Engineer: The target is a Fis family transcriptional regulator from Gammaproteobacteria.

Target sequence: MIVKEEIAITLRAVRELKGVRPDALAGAISQNNLSMIEQGKTLATLSTLLKVAECLDMHILSLLALALAQRTQDTPEHELQKALEDVRRFRDAGGLQTMEHQKQDGELKKRARGTKANLENVQAVLKLKELGKTQKEAARDLGLPATTVHRYWTKG

Starting minibinder sequence: SSYRDEALRRMRERFERIAERFRARSRNRGLLRELDEALDEARRYIDAGDASGVYRVKYQMRQLIRRLEAQ

Modelled complex:
């Protein structure tokens, strides 16, 4: 999904409708960076979009809904309603608690390594290697990521 | 346009709320004076219909708020 044109159109329209020249934002975002984004030449990172939305006193979700609605030929209000319903379903399913379970001491948990399950996967990969399979075939057969299979392939 | 005018009104209301919070909590009279001066400048830009001026002042106020929060 290519959104940098829709983002450019939205940012330019918001700025123009608010009557703000690009140089009024120069202290917060470089004028060259803003110009490249508004020309559709650069896909802004999320961090940049958050900063630009704040600079323009616009909610990031409003900016994104305006941009996405152009592609789907839907209203921005309907895009926001769909997003609200997704959040509600996620919360009702216990999703916010599941998000808290991704944290340890307020930070992202590191993934477990060297567990019993990992050892079983290492042995399965090495067995397929002994049988003459390729790493690609082993990844497919075991349902493991190619990077995981590569790492285990070299242990033996 | 009415969109621009409403956006400026909402921004003024936000600035006033922020200033009120720091007036109640901060002892740094110099920074509070700078904040009040920025608010006065923003009001003049709003009265003149100069949206770009208001958004420039918004950036200045954000820097002042960071300094006030550091205390």
């Amino acid at each position: 999904m290519i959104v940098k044109e829709e983002i450019a159109i939205t940012l330019r329209a918001v700025r123009e409708l608010k009557g703000v020249r690009p140089d009024a934002l120069a202290g917060a975002i470089s004028q060259n960076n803003l110009s490249m984004i508004e020309q559709g030449k650069t896909l802004a990172t999320l961090s940049t979009l958050l900063k630009v939305a704040e600079c323009l006193d616009m909610h990031i979700l409003s900016l994104l809904a305006l941009a996405l609605a152009q592609r789907t030929q839907d209203t921005p209000e309907h895009e926001l309603q769909k997003a609200l319903e997704d959040v509600r379903r996620f919360r009702d399913a216990g999703g916010l608690q599941t998000m808290e379970h991704q944290k340890q001491d307020g930070e992202l948990k590191k993934r477990a390594r060297g567990t019993k399950a990992n050892l079983e996967n290492v042995q399965a990969v090495l067995k397929l290697k002994e049988l003459g399979k390729t790493q690609k075939e082993a990844a497919r057969d075991l349902g493991l990521p190619a990077t995981t299979v590569h790492r285990y392939w070299t242990k033996g | 346009s009415s969109y621009r005018d409403e956006a400026l009104r909402r921004m003024r209301e936000r600035f006033e709320r922020i200033a009120e919070r720091f007036r109640a909590r901060s002892r740094n009279r110099g920074l509070l004076r700078e904040l009040d001066e920025a608010l006065d400048e923003a009001r003049r830009y709003i009265d003149a219909g100069d949206a770009s001026g208001v958004y420039r002042v918004k950036y200045q106020m954000r820097q002042l708020i960071r300094r006030l929060e550091a205390q």

Analyst: All structures and changes in binding discussed here are computed predictions, not measurements.

Engineer: The first trial is D47A/Y55F in the binder. What happens?

Analyst: Predicted binding is essentially unchanged, so the starting design remains the reference. The mutations remove a negative charge from binder helix 2 and a hydroxyl from helix 3. Neither design settles into a reliable position on the target, so there are no contacts to compare.

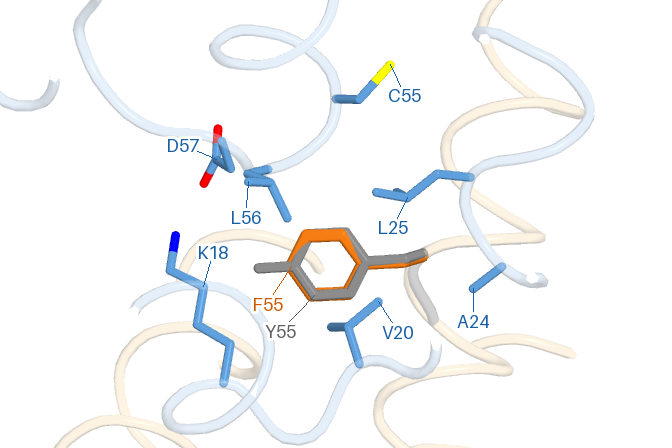
Binder mutation Y55F near target K18, V20 and L56, with the old side chain gray, the new one orange and target residues blue. Dashes in these pictures mark polar contacts in a single prediction; the text counts only contacts that most of the models share.

Engineer: What about Y55F together with A51K?

Analyst: That pair is predicted to bind more weakly. Since Y55F was also in the neutral first trial, suspicion falls on the long, charged lysine replacing a small alanine in helix 3. It isn't tried alone, though, and the binding geometry remains uncertain.

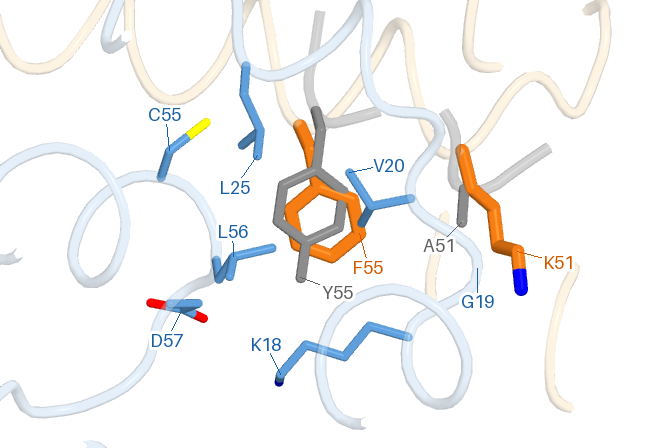
Binder mutations A51K/Y55F with target K18, G19 and V20.

Engineer: And Y55D alone?

Analyst: It is predicted to be damaging. Aspartate replaces a large aromatic ring with a short, charged group that is costly to bury. The binder may need a ring here, although no dependable model of the complex confirms that.

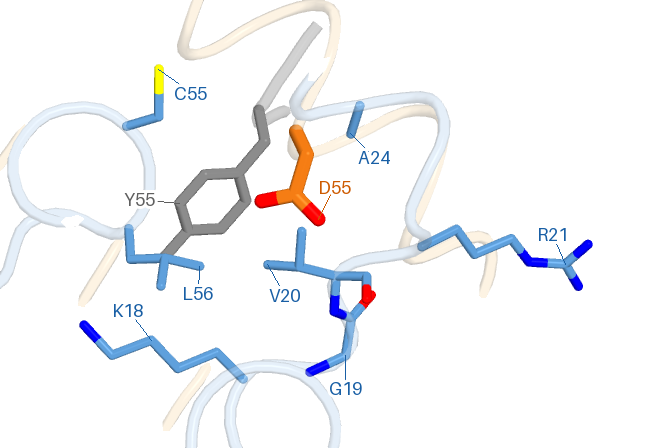
Binder mutation Y55D with target K18, V20 and L56.

Engineer: How does A51G/Y55R/K58E fare?

Analyst: It gives a predicted loss. Glycine tends to destabilize a helix, arginine replaces the ring with a positive charge, and the charge at binder position 58 is reversed. With all of these in helix 3 and the docking unresolved, I can't separate their effects.

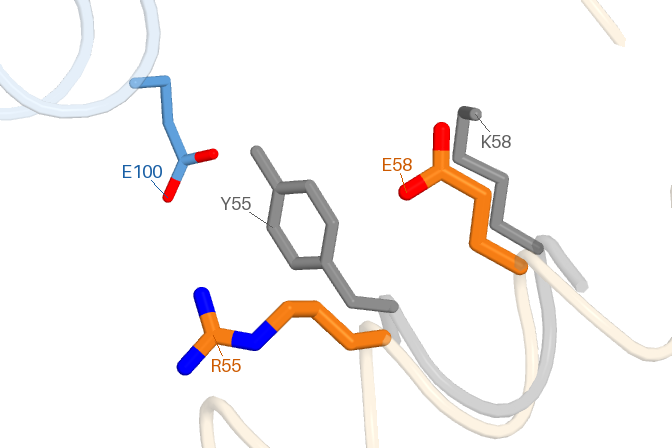
Binder mutations Y55R/K58E near target E100, with the old binder laid onto the new pose.

Engineer: What does Y3R/A7I/R14M do in helix 1?

Analyst: Predicted binding is weaker. The binder trades a ring for a charge, a small side chain for a branched one, and a charge for a nonpolar chain. Its placement is still too uncertain to say which matters.

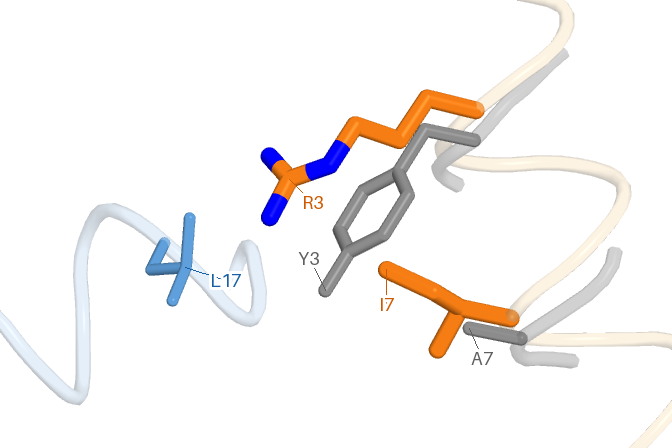
Binder mutations Y3R/A7I near target L17, with the old binder laid onto the new pose.

Engineer: And S52R?

Analyst: This variant is predicted to bind more weakly. Arginine brings bulk and positive charge to the early part of binder helix 3. Either could be unwelcome, but there are no trustworthy contacts to explain the result.

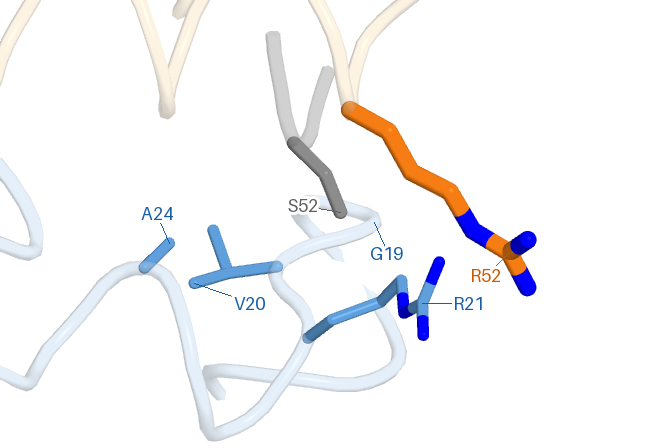
Binder mutation S52R with target G19, V20, R21 and A24.

Engineer: What comes of R4K/Y59N/R62Y?

Analyst: The combination is predicted to be tolerated, with no clear gain, and isn't kept. Binder position 4 stays positive, while helix 3 loses a tyrosine at 59 and gains one at 62. A tie between two poorly placed designs says little about what those positions need.

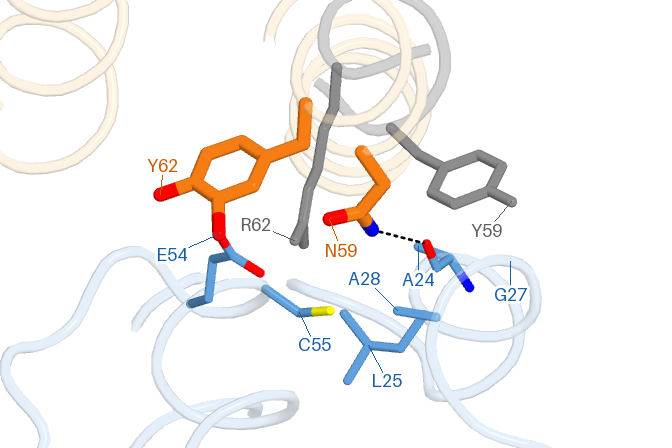
Binder mutations Y59N/R62Y with target G27, A28, E54 and C55.

Engineer: How about A51V?

Analyst: That is a predicted loss, so the reference is still the starting design. Valine is bulkier than alanine and less suited to a helix. Either property might be responsible, as the binder again has no well-defined position.

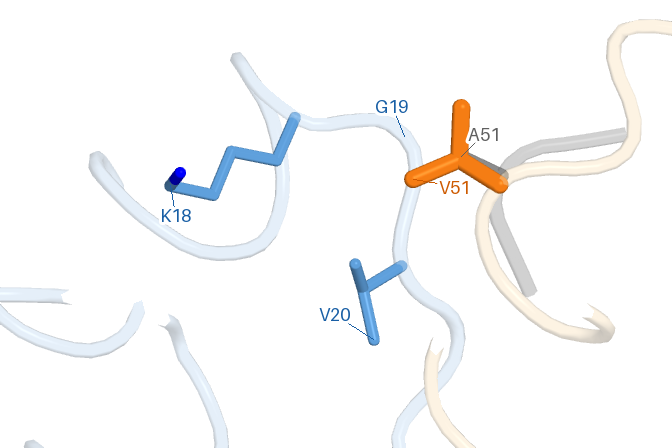
Binder mutation A51V with target K18, G19 and V20.

Engineer: What does the binder's R21E do?

Analyst: It is predicted to bind more tightly and becomes the reference. The model now gives an interface that can be described, yet the new glutamate in helix 1 makes no consistent contact with the target. The effect is presumably indirect, perhaps through the charge balance of this arginine-rich binder.

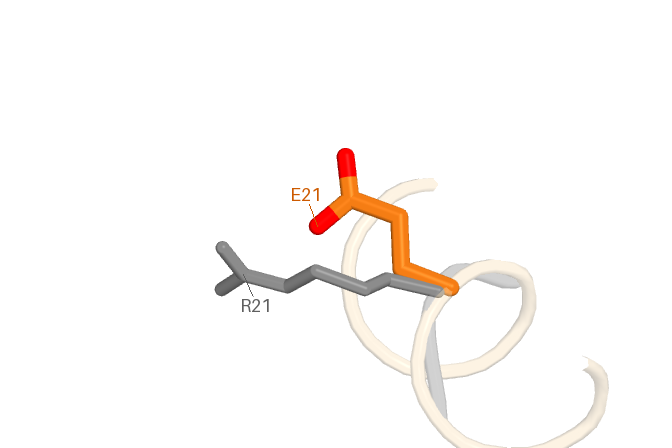
Binder mutation R21E, with no target residue close enough to be drawn.

Engineer: With that in place, what about K58N?

Analyst: Predicted binding is stronger, and K58N is carried forward. The lysine in binder helix 3 formed a salt bridge with target E54, hydrogen-bonded to its backbone and rested against target D57. Asparagine gives up the salt bridge and the packing, but hydrogen-bonds to the backbone of both E54 and C55. Binder Y59 also gains packing against C55, and binder R62 a hydrogen bond to the E54 backbone.

These target residues lie near the end of a helix, where backbone carbonyls often lack partners. A short amide may satisfy them well while letting its neighbors settle in.

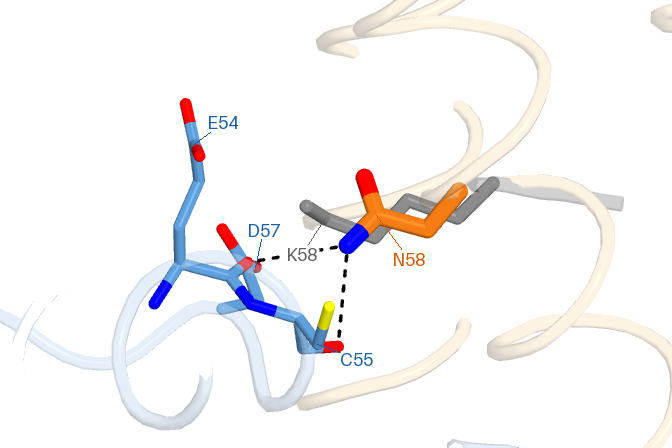
Binder mutation K58N with target E54, C55 and D57.

Engineer: Next is S52N/N58L/Y59R. What is the outcome?

Analyst: A large predicted loss. Binder N52 keeps the serine's hydrogen bond to the backbone of target R21, packs against that residue and adds a hydrogen bond to target D23. Binder Y55 also gains one to target K18. However, leucine at 58 cannot make the asparagine's backbone bonds and only lies against target D57. Arginine at 59 loses the tyrosine's packing on target G27, A28 and C55, and bonds to the backbone of A26 instead of G27.

The losses at 58 and 59 probably outweigh the additions, though no mutation is isolated.

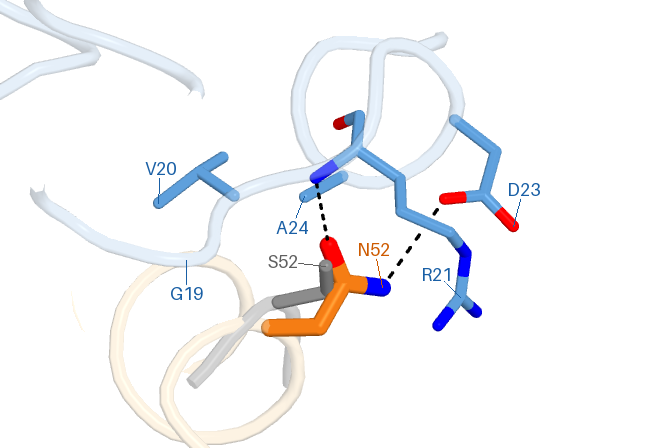
Binder mutation S52N with target R21, D23 and A24.

Engineer: And Y3H/Y59H/R62M?

Analyst: This one is predicted to bind far more weakly. Binder H59 retains the tyrosine's contacts, but H3 touches only target L17, where Y3 also covered K18. Binder M62 packs against target E54 and C55, yet lacks the arginine's salt bridge to D57 and hydrogen bond to the E54 backbone. Binder Y55 again bonds to target K18, without rescuing the design. Reduced coverage at 3 and the missing charge at 62 are both plausible causes.

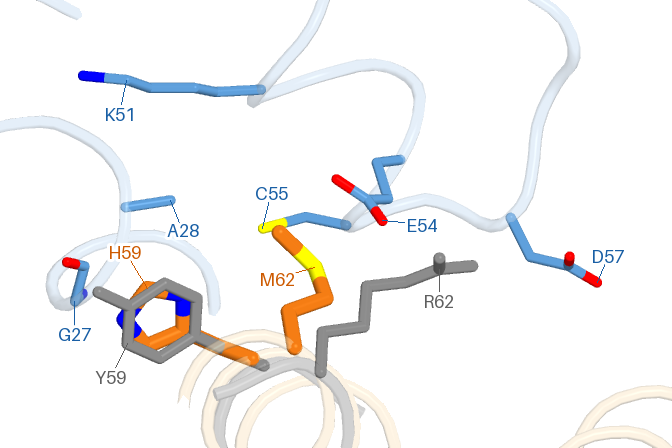
Binder mutations Y59H/R62M with target G27, A28, E54, C55 and D57.

Engineer: What happens with R14N?

Analyst: Predicted binding stays about the same, and the reference keeps its arginine. Binder R14, in helix 1, forms a salt bridge with target D57, whereas asparagine has no stable contact. That bridge seems dispensable, perhaps because binder R62 also pairs with D57.

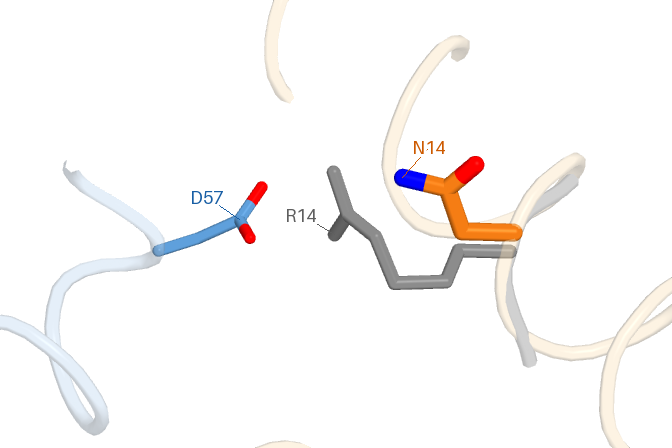
Binder mutation R14N with target D57.

Engineer: And R56D?

Analyst: It is predicted to be damaging. Binder R56, in helix 3, sits close to target R21, so removing the like charge might look helpful. But the short aspartate only grazes target A24 and forms no salt bridge with R21. Arginine's reach may be worth more than the repulsion costs, or aspartate may weaken the helix. The contacts don't settle it.

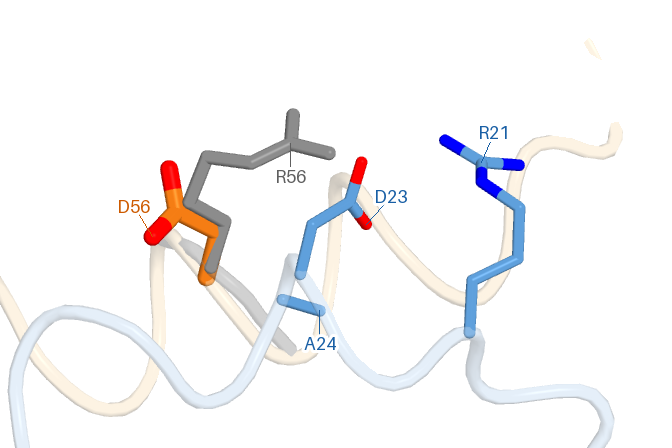
Binder mutation R56D with target R21, D23 and A24.

Engineer: How does Y3M/R62S compare with the reference?

Analyst: Predicted binding is much weaker. Binder M3 keeps contact with target L17 but loses K18. Binder S62 still touches target E54, without the backbone hydrogen bond or the salt bridge to D57. Elsewhere, binder Y59 loses its bond to the target G27 backbone, and Y55 gains one to K18. Both large losses involving Y3 also replace R62, so I can't divide the blame between them.

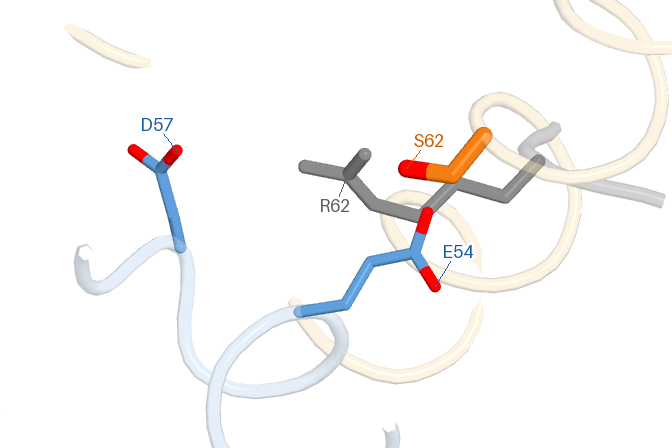
Binder mutation R62S with target E54 and D57.

Engineer: What about R14H/A51E/R62K?

Analyst: The result is a predicted loss. Binder K62 preserves the arginine's contacts with target E54 and D57, and E51 packs on target G19 as alanine did. H14 drops the D57 salt bridge, which R14N suggested was expendable. Binder R4 gains hydrogen bonds to the backbone of target E16 and L17, while binder Y59 gains packing on E54 and loses its G27 bond.

These contacts offer no clear explanation. Glutamate at 51 is a candidate, given the earlier losses when that alanine was replaced.

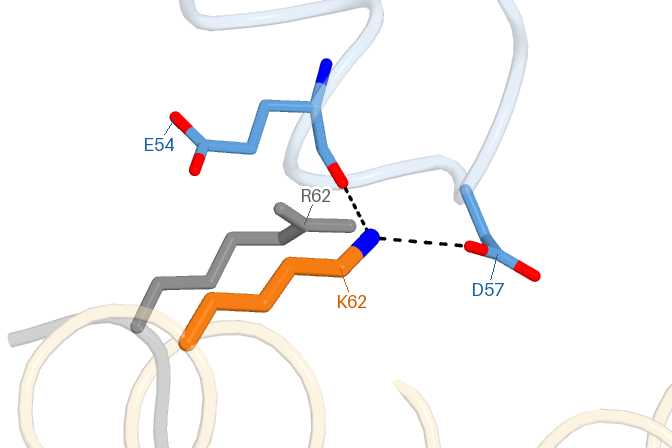
Binder mutation R62K with target E54 and D57.

Engineer: And M11L/M61I?

Analyst: That pair is predicted to be advantageous and becomes the reference. Binder L11, in helix 1, packs against target D57 just as methionine did, while position 61 in helix 3 has no persistent target contact before or after. Binder S52 gains a hydrogen bond to the backbone of target G19, and binder Y59 loses its bond to G27. Less flexible hydrophobic side chains may firm up the helical bundle, but neither mutation can be credited alone.

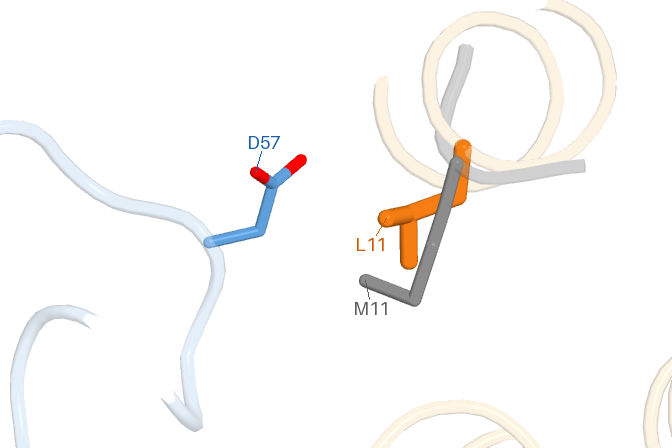
Binder mutation M11L with target D57.

Engineer: What does R12K/F15L/G53N do?

Analyst: It brings a predicted gain, and all three mutations are kept. Binder positions 12 and 15, in helix 1, make no lasting target contact in either design, and N53 merely brushes target R21. Binder Y59 gains packing against target K51. Meanwhile, binder A51 and S52 lose their contacts with target G19, and binder R62 loses its bond to the E54 backbone.

The contacts don't account for the gain. Replacing glycine may steady helix 3, or leucine may repack the binder's core.

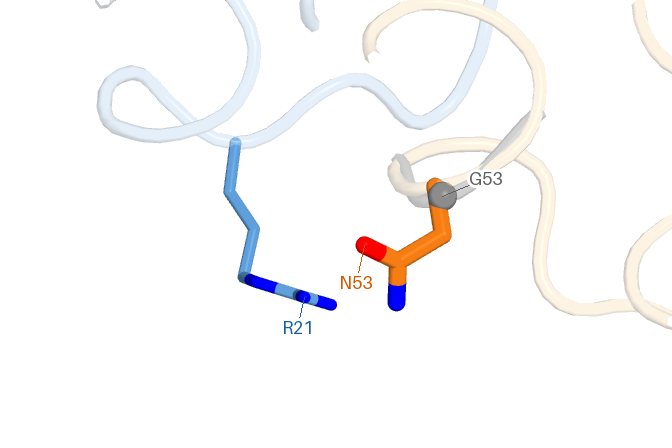
Binder mutation G53N with target R21.

Engineer: Which design is best overall?

Analyst: This last reference, which carries M11L/R12K/F15L/R21E/G53N/K58N/M61I. It is predicted to bind far more tightly than the starting design and has a confidently modelled interface.

Final sequence: SSYRDEALRRLKERLERIAEEFRARSRNRGLLRELDEALDEARRYIDAGDASNVYRVNYQIRQLIRRLEAQ

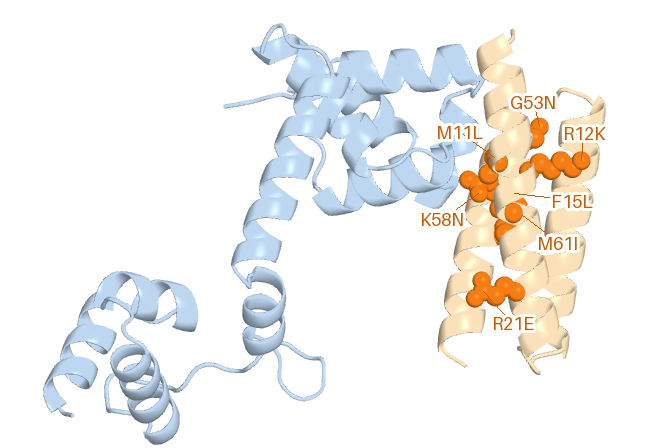
The final complex, with the target pale blue, the binder pale orange and side chains that differ from the start as orange spheres.

Engineer: So what does this target want from a binder?

Analyst: The predictions favor an interface carried by binder helix 3, with support from helix 1. The clearest preference at a contact is asparagine at 58, a short hydrogen-bond donor to the backbone of target E54 and C55. Around it, the model has aromatic rings: binder Y55 against target K18, V20 and L56, and binder Y59 against target G27, A28, K51 and C55.

Long, positive side chains suit the target's acidic patch, with binder R62 pairing with D57 and binder R66 with E54, although R66 is never varied. At the other end, binder S52 bonds to the backbone of target R21, and binder R56 packs on target A24. In helix 1, Y3, R4 and A7 cover the target's L17 to G19 stretch, and L11 rests on target D57. Binder R14's salt bridge appears optional.

The predictions argue against aspartate at binder positions 55 or 56, arginine at 52, valine at 51, and replacing Y3 and R62 together. The evidence at 51, 52 and 55 is less secure, since those single mutations come before the binder has a reliable position. The predictions also favor glutamate at binder position 21, away from the target, and the combined changes that may steady the bundle. Extra hydrogen bonds or salt bridges alone are a poor guide to predicted binding here.